The target is a YehR family protein from Streptococcus, or possibly one domain of it: MIVEYQGDKILSTDSTSVIYYEGAGLPKEQLKKVIDEYDKKFKDVKGFSHSAEYKDDYVVEKTKIDYTKADLKELQENQLIATQENQNVDYIGYKTTLKTFKSNGFKEVKDGKFEELK

The starting binder is a nanobody of 123 residues: QVKLEESGGGSVQAGGSLRLSCAASGHLEFVLSWGWFRQVPGKEREGVARIAARDGTTWYADSVRDRFTISQDNAKNTVYLQMNSLKLEDTAIYYCTLVFLEQYYGPRLYRVWGQGTQVTVSS

Predicted starting complex, target first:
């Protein structure tokens, strides 16, 4: 996960994930069905994009959120981002996001870069 | 977040039947599969049955095929295991499991386990 920010204001997030079909316990076709439903549901969410590249043994998924184009309420209502503790601001705070990622098993490696600990 | 609650375990004589249930609670939208595993103390946990959520494709361990049936009720977020013609060797702790895509900040694979329910088959 890469987070672009200015002050405490997050501008974008960019994540890459690899899912092995064996790890999912499903054939490629079945995993693809569910990912396609995900894409279909969120294809019209402004500032949100997702893509998947299917390989023989795994899928590479890329997700981008551009907060300069997105509607924060829409992202939260679709559960694409976590709800912040301070909802009186019209931006996503980097400090609160860092706290959320750490409690969800990520560590900051530097400069808005996060890696999952598992 | 997502929690699984098993029910339907207990004691039964050999040749009898039991039906296990497992209900999920919490936010759950992109379900991949349900499964049942079992564990005899001192041995590794083994797969019993699995069902793909979208098309209902099933898999069974050879030791239970034609005796056990996995089914799902997507409206209730519940999976079932119908166990017929039970044998002494079916005595174990039975665990349900659920695999789904967590959707925050992009889709990620996640697996949840139930607490287990005891099945005891006696002669």
């Amino acid at each position: 996960m890469i987070v672009e920010y200015q002050g405490d204001k997050i501008l974008s997030t960019d994540s890459t994930s690899v899912i092995y079909y064996e790890g999912a316990g499903l054939p490629k076709e079945q995993l693809k069905k569910v990912i396609d439903e995900y894409d279909k549901k969120f294809k019209d969410v402004k500032g949100f994009s997702h893509s998947a590249e299917y390989k023989d043994d795994y899928v590479v998924e890329k997700t981008k959120i551009d907060y300069t184009k997105a509607d924060l309420k829409e992202l939260q209502e679709n559960q694409l981002i976590a709800t912040q503790e301070n909802q009186n601001v019209d931006y996503i705070g980097y400090k609160t996001t860092l706290k959320t990622f750490k409690s969800n098993g990520f560590k900051e490696v530097k400069d808005g870069k996060f890696e999952e600990l598992k | 977040q997502v929690k699984l609650e098993e029910s339907g375990g207990g004691s039964v004589q050999a040749g009898g039947s039991l039906r296990l249930s497992c209900a999920a609670s919490g936010h759950l939208e992109f379900v991949l599969s349900w499964g049942w595993f079992r564990q005899v103390p001192g041995k590794e946990r083994e797969g019993v049955a699995r069902i793909a959520a979208r098309d209902g494709t099933t898999w069974y361990a050879d030791s239970v095929r034609d005796r056990f049936t996995i089914s799902q009720d997507n409206a209730k977020n519940t999976v079932y295991l119908q166990m017929n013609s039970l044998k002494l060797e079916d005595t174990a702790i039975y665990y349900c499991t659920l695999v789904f895509l967590e959707q925050y900040y992009g889709p990620r694979l996640y697996r949840v386990w139930g607490q287990g329910t005891q099945v005891t088959v006696s002669s």

Numbering runs sequentially along each chain, with no antibody scheme applied. All structures and changes in binding described here are computed predictions, and none has been checked by experiment.

The site combines a helical face of the target, including V34, E37, Y38 and K41, with strand residues such as S15, I19 and E61 and a loop around Q79 to A82. The nanobody's CDR1 and CDR2 lie mainly along the helix, while CDR3 reaches across to the strands and loop. Each round modifies the parent sequence, meaning the best design so far.

## Round 1: positions 52 and 106

What happens with A52→V in CDR2 and G106→Y in CDR3? The variant scores far below the parent sequence. A52 only grazes target L26 and Q30, and G106 grazes target Y38 and T63. With both enlarged, the binder has no reliable predicted placement. One or both positions may lack room, but there are no new contacts to tell us which.

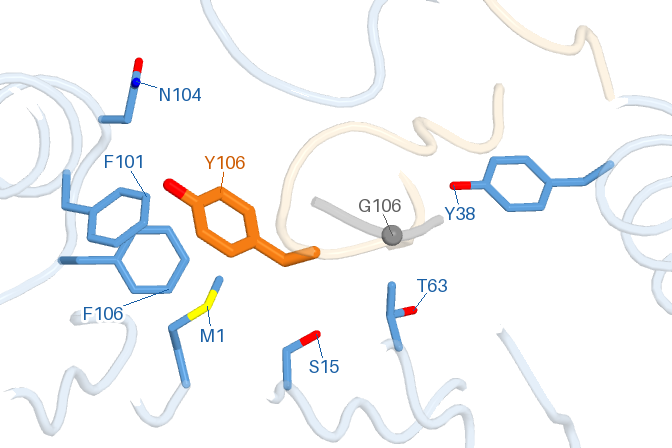
G106→Y, with the variant laid onto the earlier pose, shows the old side chain in gray, the new in orange, and target residues including S15, Y38 and T63 in blue. Here and below, any dashes link polar atoms that lie close in one sampled model; a bond that most other predictions lack is treated as absent in the text.

## Round 2: positions 103 and 107

How do Q103→T and P107→L fare in CDR3? Together they score above the parent sequence and are carried forward. T103 still rests on target Y38, and hydrogen-bonds to the backbone of Q79 where glutamine reached that of N78. L107 keeps proline's packing on target Y38 and E61, exchanges H50 for I35, and adds hydrogen bonds from its backbone to S17 and E61. Proline has no backbone NH, so replacing it plausibly helps the loop engage the strands, although threonine may share the credit.

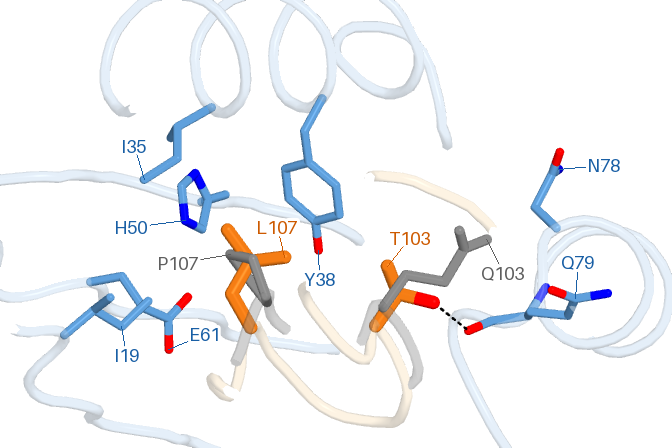
P107→L and Q103→T are shown with target I35, Y38, E61 and Q79.

## Round 3: positions 104 and 107

What about Y104→T with L107→H? This pair scores level with the parent sequence, which stays. T104 retains tyrosine's packing on target I81, loses A82, and pairs its backbone with that of Q79. H107 gives up target I35 but hydrogen-bonds to E61 through its side chain. Polar contacts may be offsetting lost packing, and position 104 apparently can do without a ring.

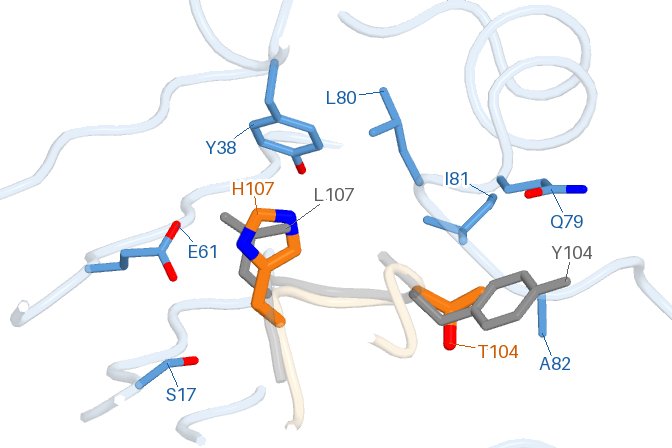
L107→H and Y104→T appear beside target S17, E61, Q79 and I81.

## Round 4: positions 54, 55 and 107

Where do R54→Y, D55→G and L107→F take the design? It scores far below the parent sequence. Y54 packs on target K33 and V34 but forfeits arginine's salt bridge to E37, and G55 loses the hydrogen bond to target Q30. F107 touches more than leucine does, adding target I19 and H50, yet binder Y105 loses its hold on A82. The polar losses could be responsible, or the new ring could be displacing CDR3.

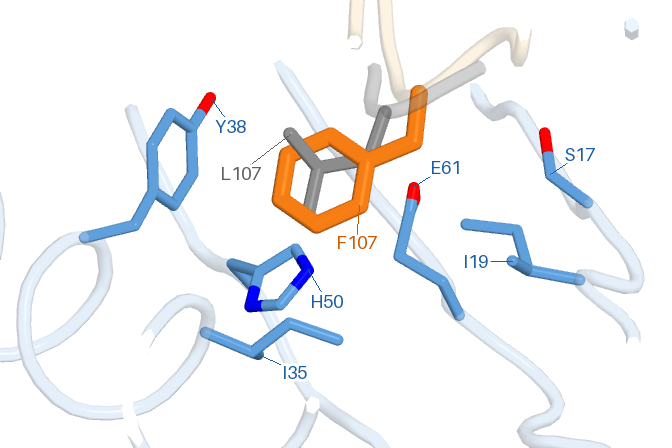
L107→F is drawn among target I19, I35, Y38, H50 and E61.

## Round 5: positions 55 and 57

What do D55→E and T57→W do in CDR2? They score about even with the parent sequence and are not kept. E55 trades aspartate's hydrogen bond to target Q30 for packing there and a salt bridge to K33. W57 lies against target P27 and Q30, whereas threonine only brushes Q30. This edge seems to have room for larger residues without rewarding them.

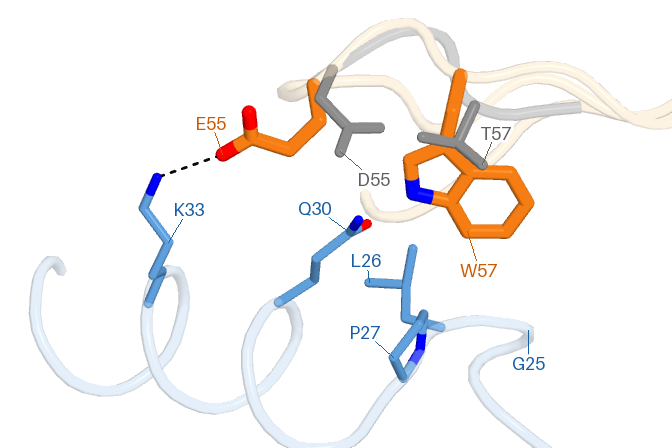
T57→W and D55→E are shown near target P27, Q30 and K33.

## Round 6: positions 106 and 107

And if L107→F comes with G106→Q? The result scores far below the parent sequence. Q106 packs on target S15, which glycine scarcely meets. F107 adds target F42 and H50 but lacks leucine's backbone hydrogen bond to E61, and binder Y105 again loses its bond to the A82 backbone. Extra bulk in this stretch may disturb how the loop sits.

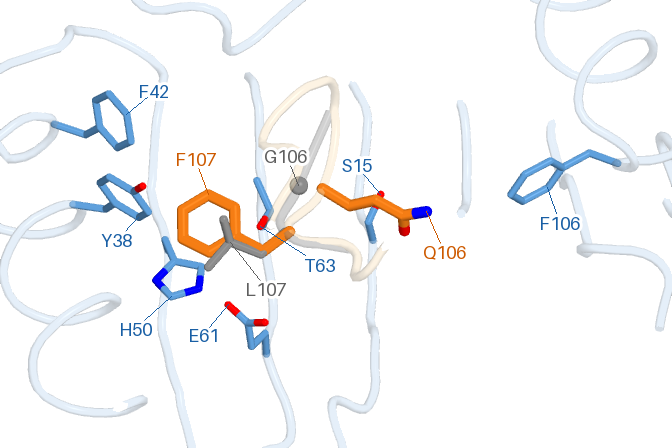
L107→F and G106→Q are pictured with target S15, F42, H50 and E61.

## Round 7: positions 54 and 103

How does R54→I with T103→P compare? The variant scores much the same as the parent sequence, so neither replacement is adopted. I54 loses the salt bridge to target E37 and packs along Q30, K33 and V34, while binder D55 pairs with K33. P103 still touches target Y38 but swaps the hydrogen bond to Q79 for packing. The E37 salt bridge therefore looks dispensable, at least with isoleucine covering the helix.

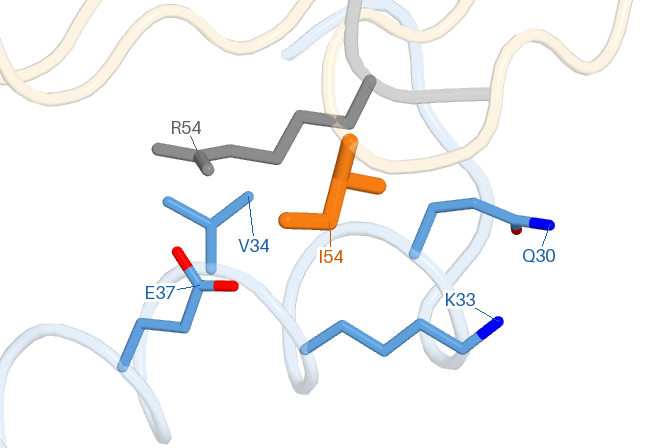
R54→I is seen against target Q30, K33, V34 and E37.

## Round 8: positions 104 and 109

What follows from Y104→K and L109→V? This design scores above the parent sequence and takes its place. K104 keeps tyrosine's packing on target I81 and A82, as lysine's long hydrocarbon stem allows, but leaves Q79. The smaller V109 retains target I19 and releases G23 and A24. Elsewhere, binder S33 gains target G25 and L26, and binder W59 gains P27. The binder may settle better on that loop, but similar S33 contacts accompany no gain in round 3, so the cause is unclear.

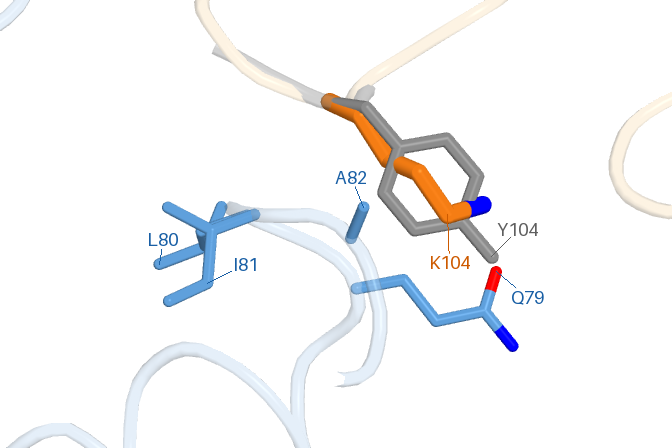
Y104→K is drawn alongside target Q79, L80, I81 and A82.

## Round 9: positions 33 and 105

What is the effect of S33→T in CDR1 with Y105→V in CDR3? The pair scores far below the parent sequence. T33 stays on target G25 and L26 but loses serine's hydrogen bond to the A24 backbone. V105 keeps target M1, I81 and the backbone pairing with L80, but loses tyrosine's packing on A82 and F101 and its hydrogen bonds to S15 and A82. Valine is probably too short for this pocket, though threonine's part cannot be separated.

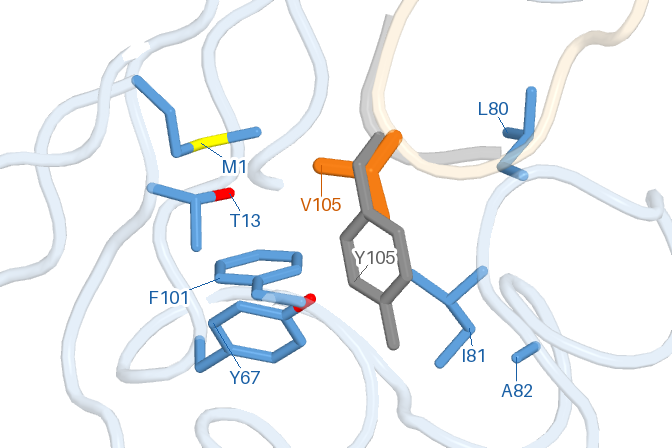
Y105→V is shown amid target M1, L80, I81, A82 and F101.

## Round 10: positions 29 and 57

How does the design respond to E29→Q and T57→R? It scores below the parent sequence. Q29 hydrogen-bonds to target Q79, which glutamate hardly reaches, and R57 remains about as peripheral as threonine, skimming target P27 and Q30. Binder F30 loses target V34, and binder R50 loses a hydrogen bond to the G25 backbone. Both replacements make the binder more positive, which may suit this lysine-bearing helix poorly, but the local contacts do not explain the drop.

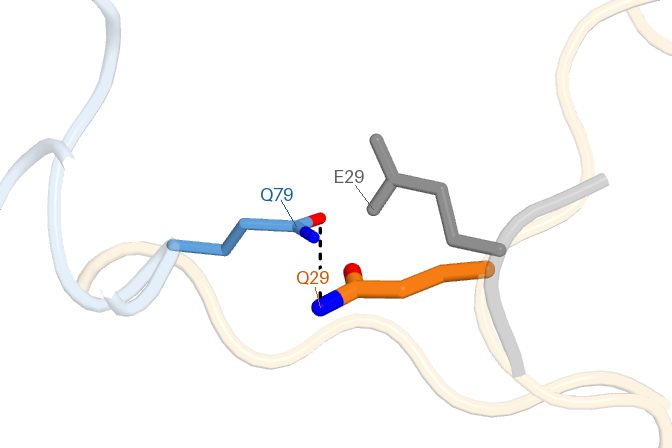
E29→Q appears next to target Q79.

## Round 11: positions 33, 54 and 99

What comes of S33→V, R54→I and V99→R, one in each CDR? The combination scores above the parent sequence, and all three are carried forward. V33 keeps target G25 while giving up L26 and the hydrogen bond to A24. I54 packs on target Q30, K33 and V34, sacrificing the E37 salt bridge but removing a positive charge near K33. Where V99 packs on target A24, R99 touches G25 and hydrogen-bonds to the backbone of E22 and G23. Binder E29 also regains its initial salt bridge to target K41.

Arginine suits the exposed carbonyls at the end of a helix, making R99 a plausible contributor. Still, no replacement is isolated here, and R54→I brings no net gain in round 7.

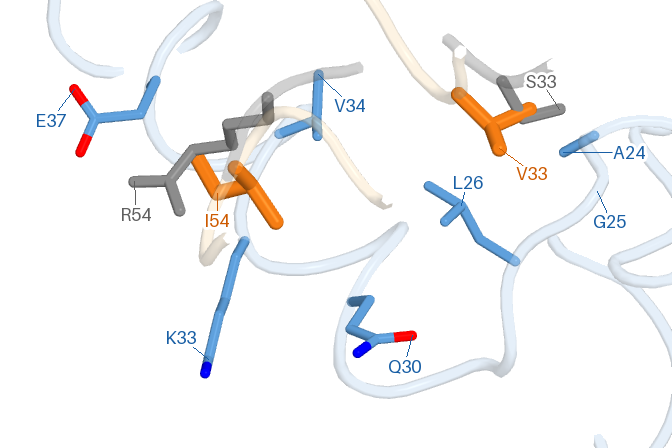
R54→I and S33→V are displayed with target G25, Q30, K33 and V34.

## Round 12: positions 99, 105 and 106

Where do R99→I, Y105→S and G106→P leave CDR3? The variant scores far below the parent sequence. I99 packs on target A24 but cannot make arginine's hydrogen bonds. S105 bonds to target S15 and keeps the L80 backbone pairing, yet abandons I81, A82, T97, F101 and F106. P106 picks up target F106, which seems poor compensation for the two anchors given up.

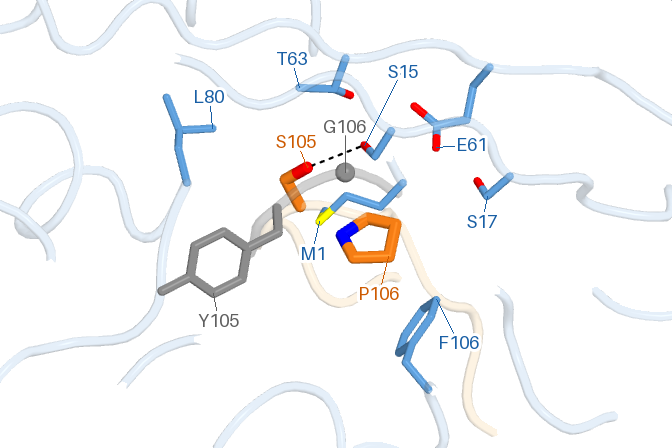
Y105→S and G106→P are drawn with target S15, T63, L80 and F106.

## Round 13: positions 30, 31 and 110

How do F30→K, V31→L and Y110→F turn out? They score far below the parent sequence. F30 covers target V34, Y38 and F42, while K30 keeps only V34 and adds a salt bridge to E37. V31 grazes target V34, and L31 makes no lasting contact. Without its hydroxyl, F110 loses the hydrogen bonds to the backbone of target N104 and G105. Binder E29 also lets go of K41. The new charge pair apparently cannot make up for these losses.

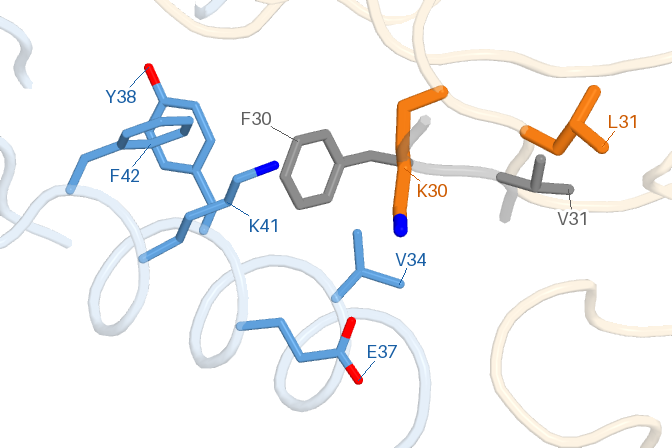
F30→K and V31→L are shown by target V34, E37, Y38 and F42.

## Round 14: positions 30, 104 and 105

What about F30→L, K104→R and Y105→M? This set scores below the parent sequence. L30 holds target V34 and Y38 but no longer reaches F42. R104 packs on target L80, I81 and A82, without the hydrogen bonds that K104 makes to Q79 in the current parent sequence. M105 touches target M1, I81 and T97 but loses F101, F106 and the bonds to S15 and A82. Aliphatic chains seem to be incomplete substitutes for the two rings.

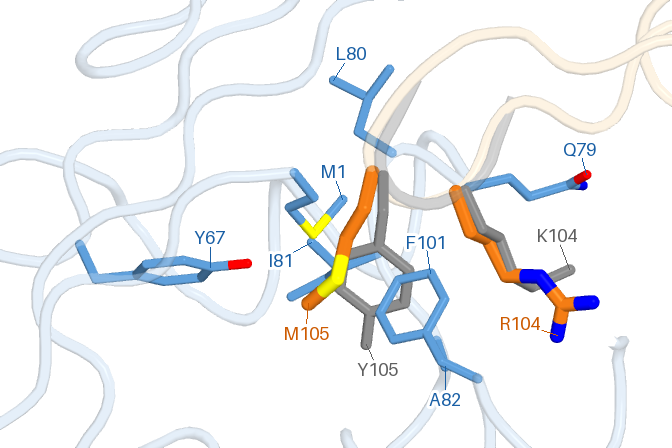
Y105→M and K104→R appear with target M1, Q79, I81 and F101.

## Round 15: positions 54 and 107

What happens when I54→L accompanies L107→F? The design scores far below the parent sequence. L54 keeps target K33 and V34 but loses Q30. F107 exchanges target I35 for I19, and binder E29 loses its salt bridge to K41. These modest changes hardly account for so large a fall. However, phenylalanine at 107 now features in three large drops with different partners, which makes it the likelier cause.

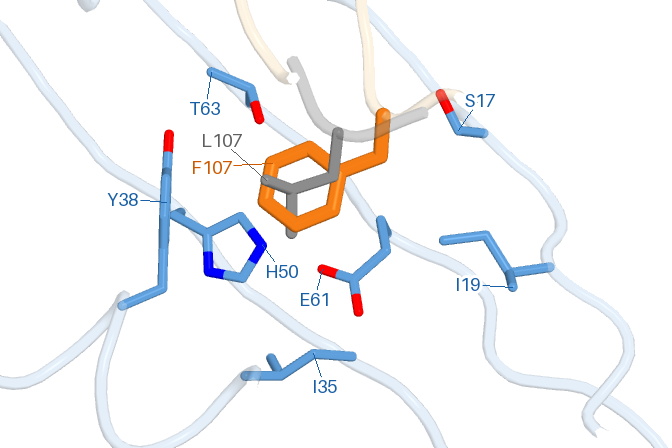
L107→F is pictured near target S17, I19, I35 and Y38.

## Round 16: positions 32 and 101

How does the binder fare with L32→W and L101→F? It scores far below the parent sequence. L32 nestles against target A24, L26 and V34, and L101 lightly touches target I19, V34 and I35. With the two rings, no dependable pose emerges. Crowding near V34 is a reasonable guess, with no new contacts to confirm it.

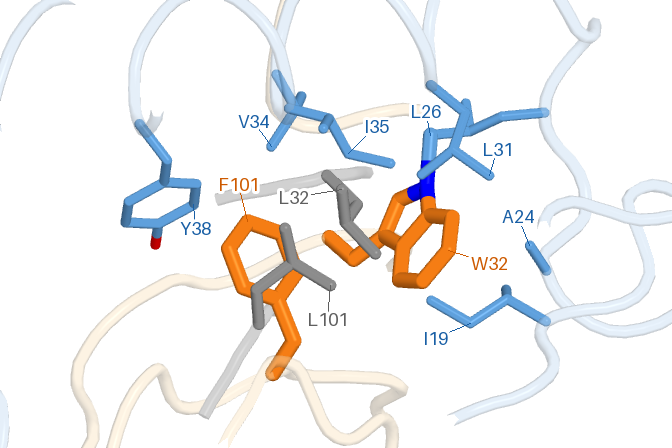
L32→W and L101→F are shown with target I19, L26, V34 and I35.

## Round 17: positions 102 and 106

What do E102→D and G106→P bring? The pair scores below the parent sequence. The shorter D102 loses glutamate's faint contact with target N104, and P106, like glycine, only skims the strands. Their neighbors change more: binder K104 loses its side-chain bond to target Q79, and binder Y105 its backbone bond to S15. Proline may restrict a loop shape that glycine permits.

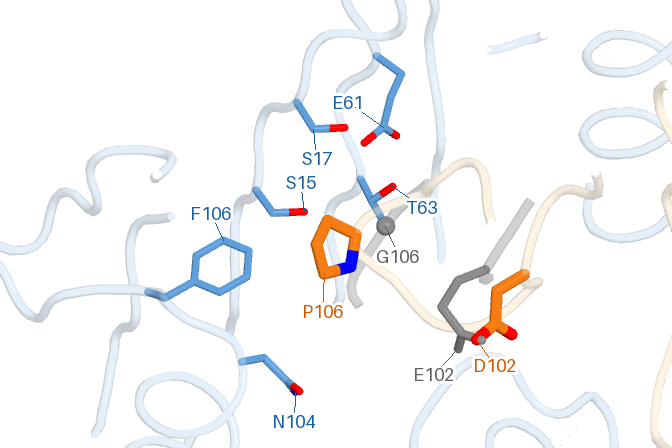
G106→P and E102→D are drawn near target S15, S17, E61 and N104.

## Round 18: positions 103 and 105

And what of T103→N with Y105→V? The variant scores below the parent sequence, which remains in place. N103 hydrogen-bonds to target Y38 but loses threonine's packing there and its bond to the Q79 backbone. V105 keeps only target F101 and F106, and binder K104 loses its hydrogen bonds to Q79. CDR3 appears to be slipping from the target loop.

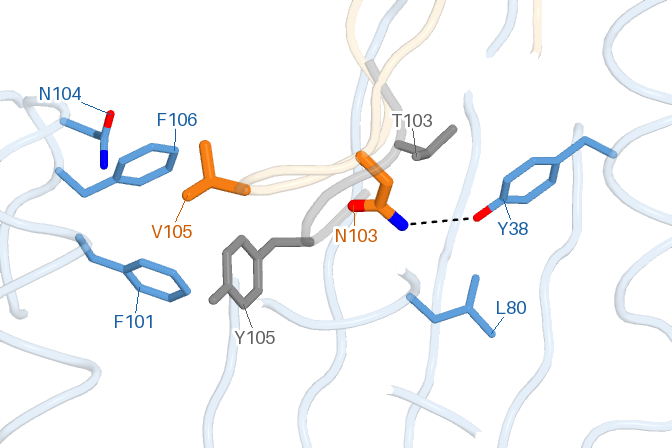
Y105→V and T103→N, with the old binder laid onto the new pose, are shown with target Y38, L80, F101 and F106.

## The resulting design

The best design is that of round 11, which scores far above the starting nanobody and has a confidently predicted interface. It carries S33→V, R54→I, V99→R, Q103→T, Y104→K, P107→L and L109→V.

Its sequence is: QVKLEESGGGSVQAGGSLRLSCAASGHLEFVLVWGWFRQVPGKEREGVARIAAIDGTTWYADSVRDRFTISQDNAKNTVYLQMNSLKLEDTAIYYCTLRFLETKYGLRVYRVWGQGTQVTVSS

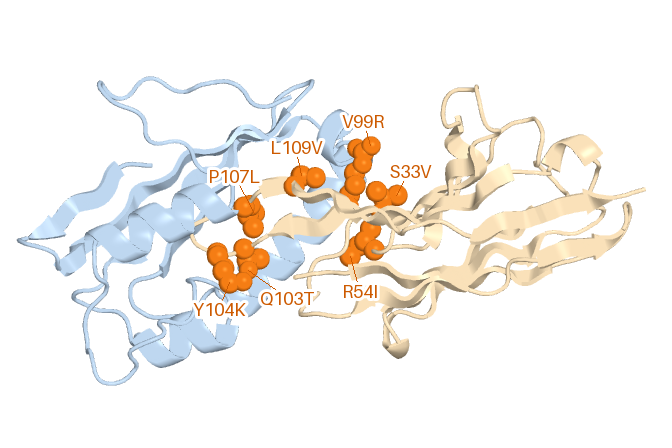
The whole final complex has the target in pale blue and the binder in pale orange, with side chains that differ from the start as orange spheres.

## What this target wants

The predictions favor a CDR3 that hydrogen-bonds along the target's strands and Q79 loop. Binder Y105 appears central, packing between target I81 and F101 while bonding to the A82 backbone. Around it, they favor compact T103, long-stemmed K104, flexible G106, and leucine at 107 against target I35 and Y38. Binder R99 and Y110 supply hydrogen-bond donors for exposed target backbone, with small V109 near A24.

Along the helix, the favored pattern is hydrophobic cover from binder F30, L32 and I54, with V33 on neighboring target G25. Acidic E29 and D55 flank it and meet target K41 and K33.

The predictions argue against replacing Y105 or G106, placing phenylalanine at 107, crowding positions 32 and 101 with rings, or giving up F30 and the Y110 hydroxyl. Because every round combines replacements, these preferences are inferences, firmest where the same position recurs with different partners.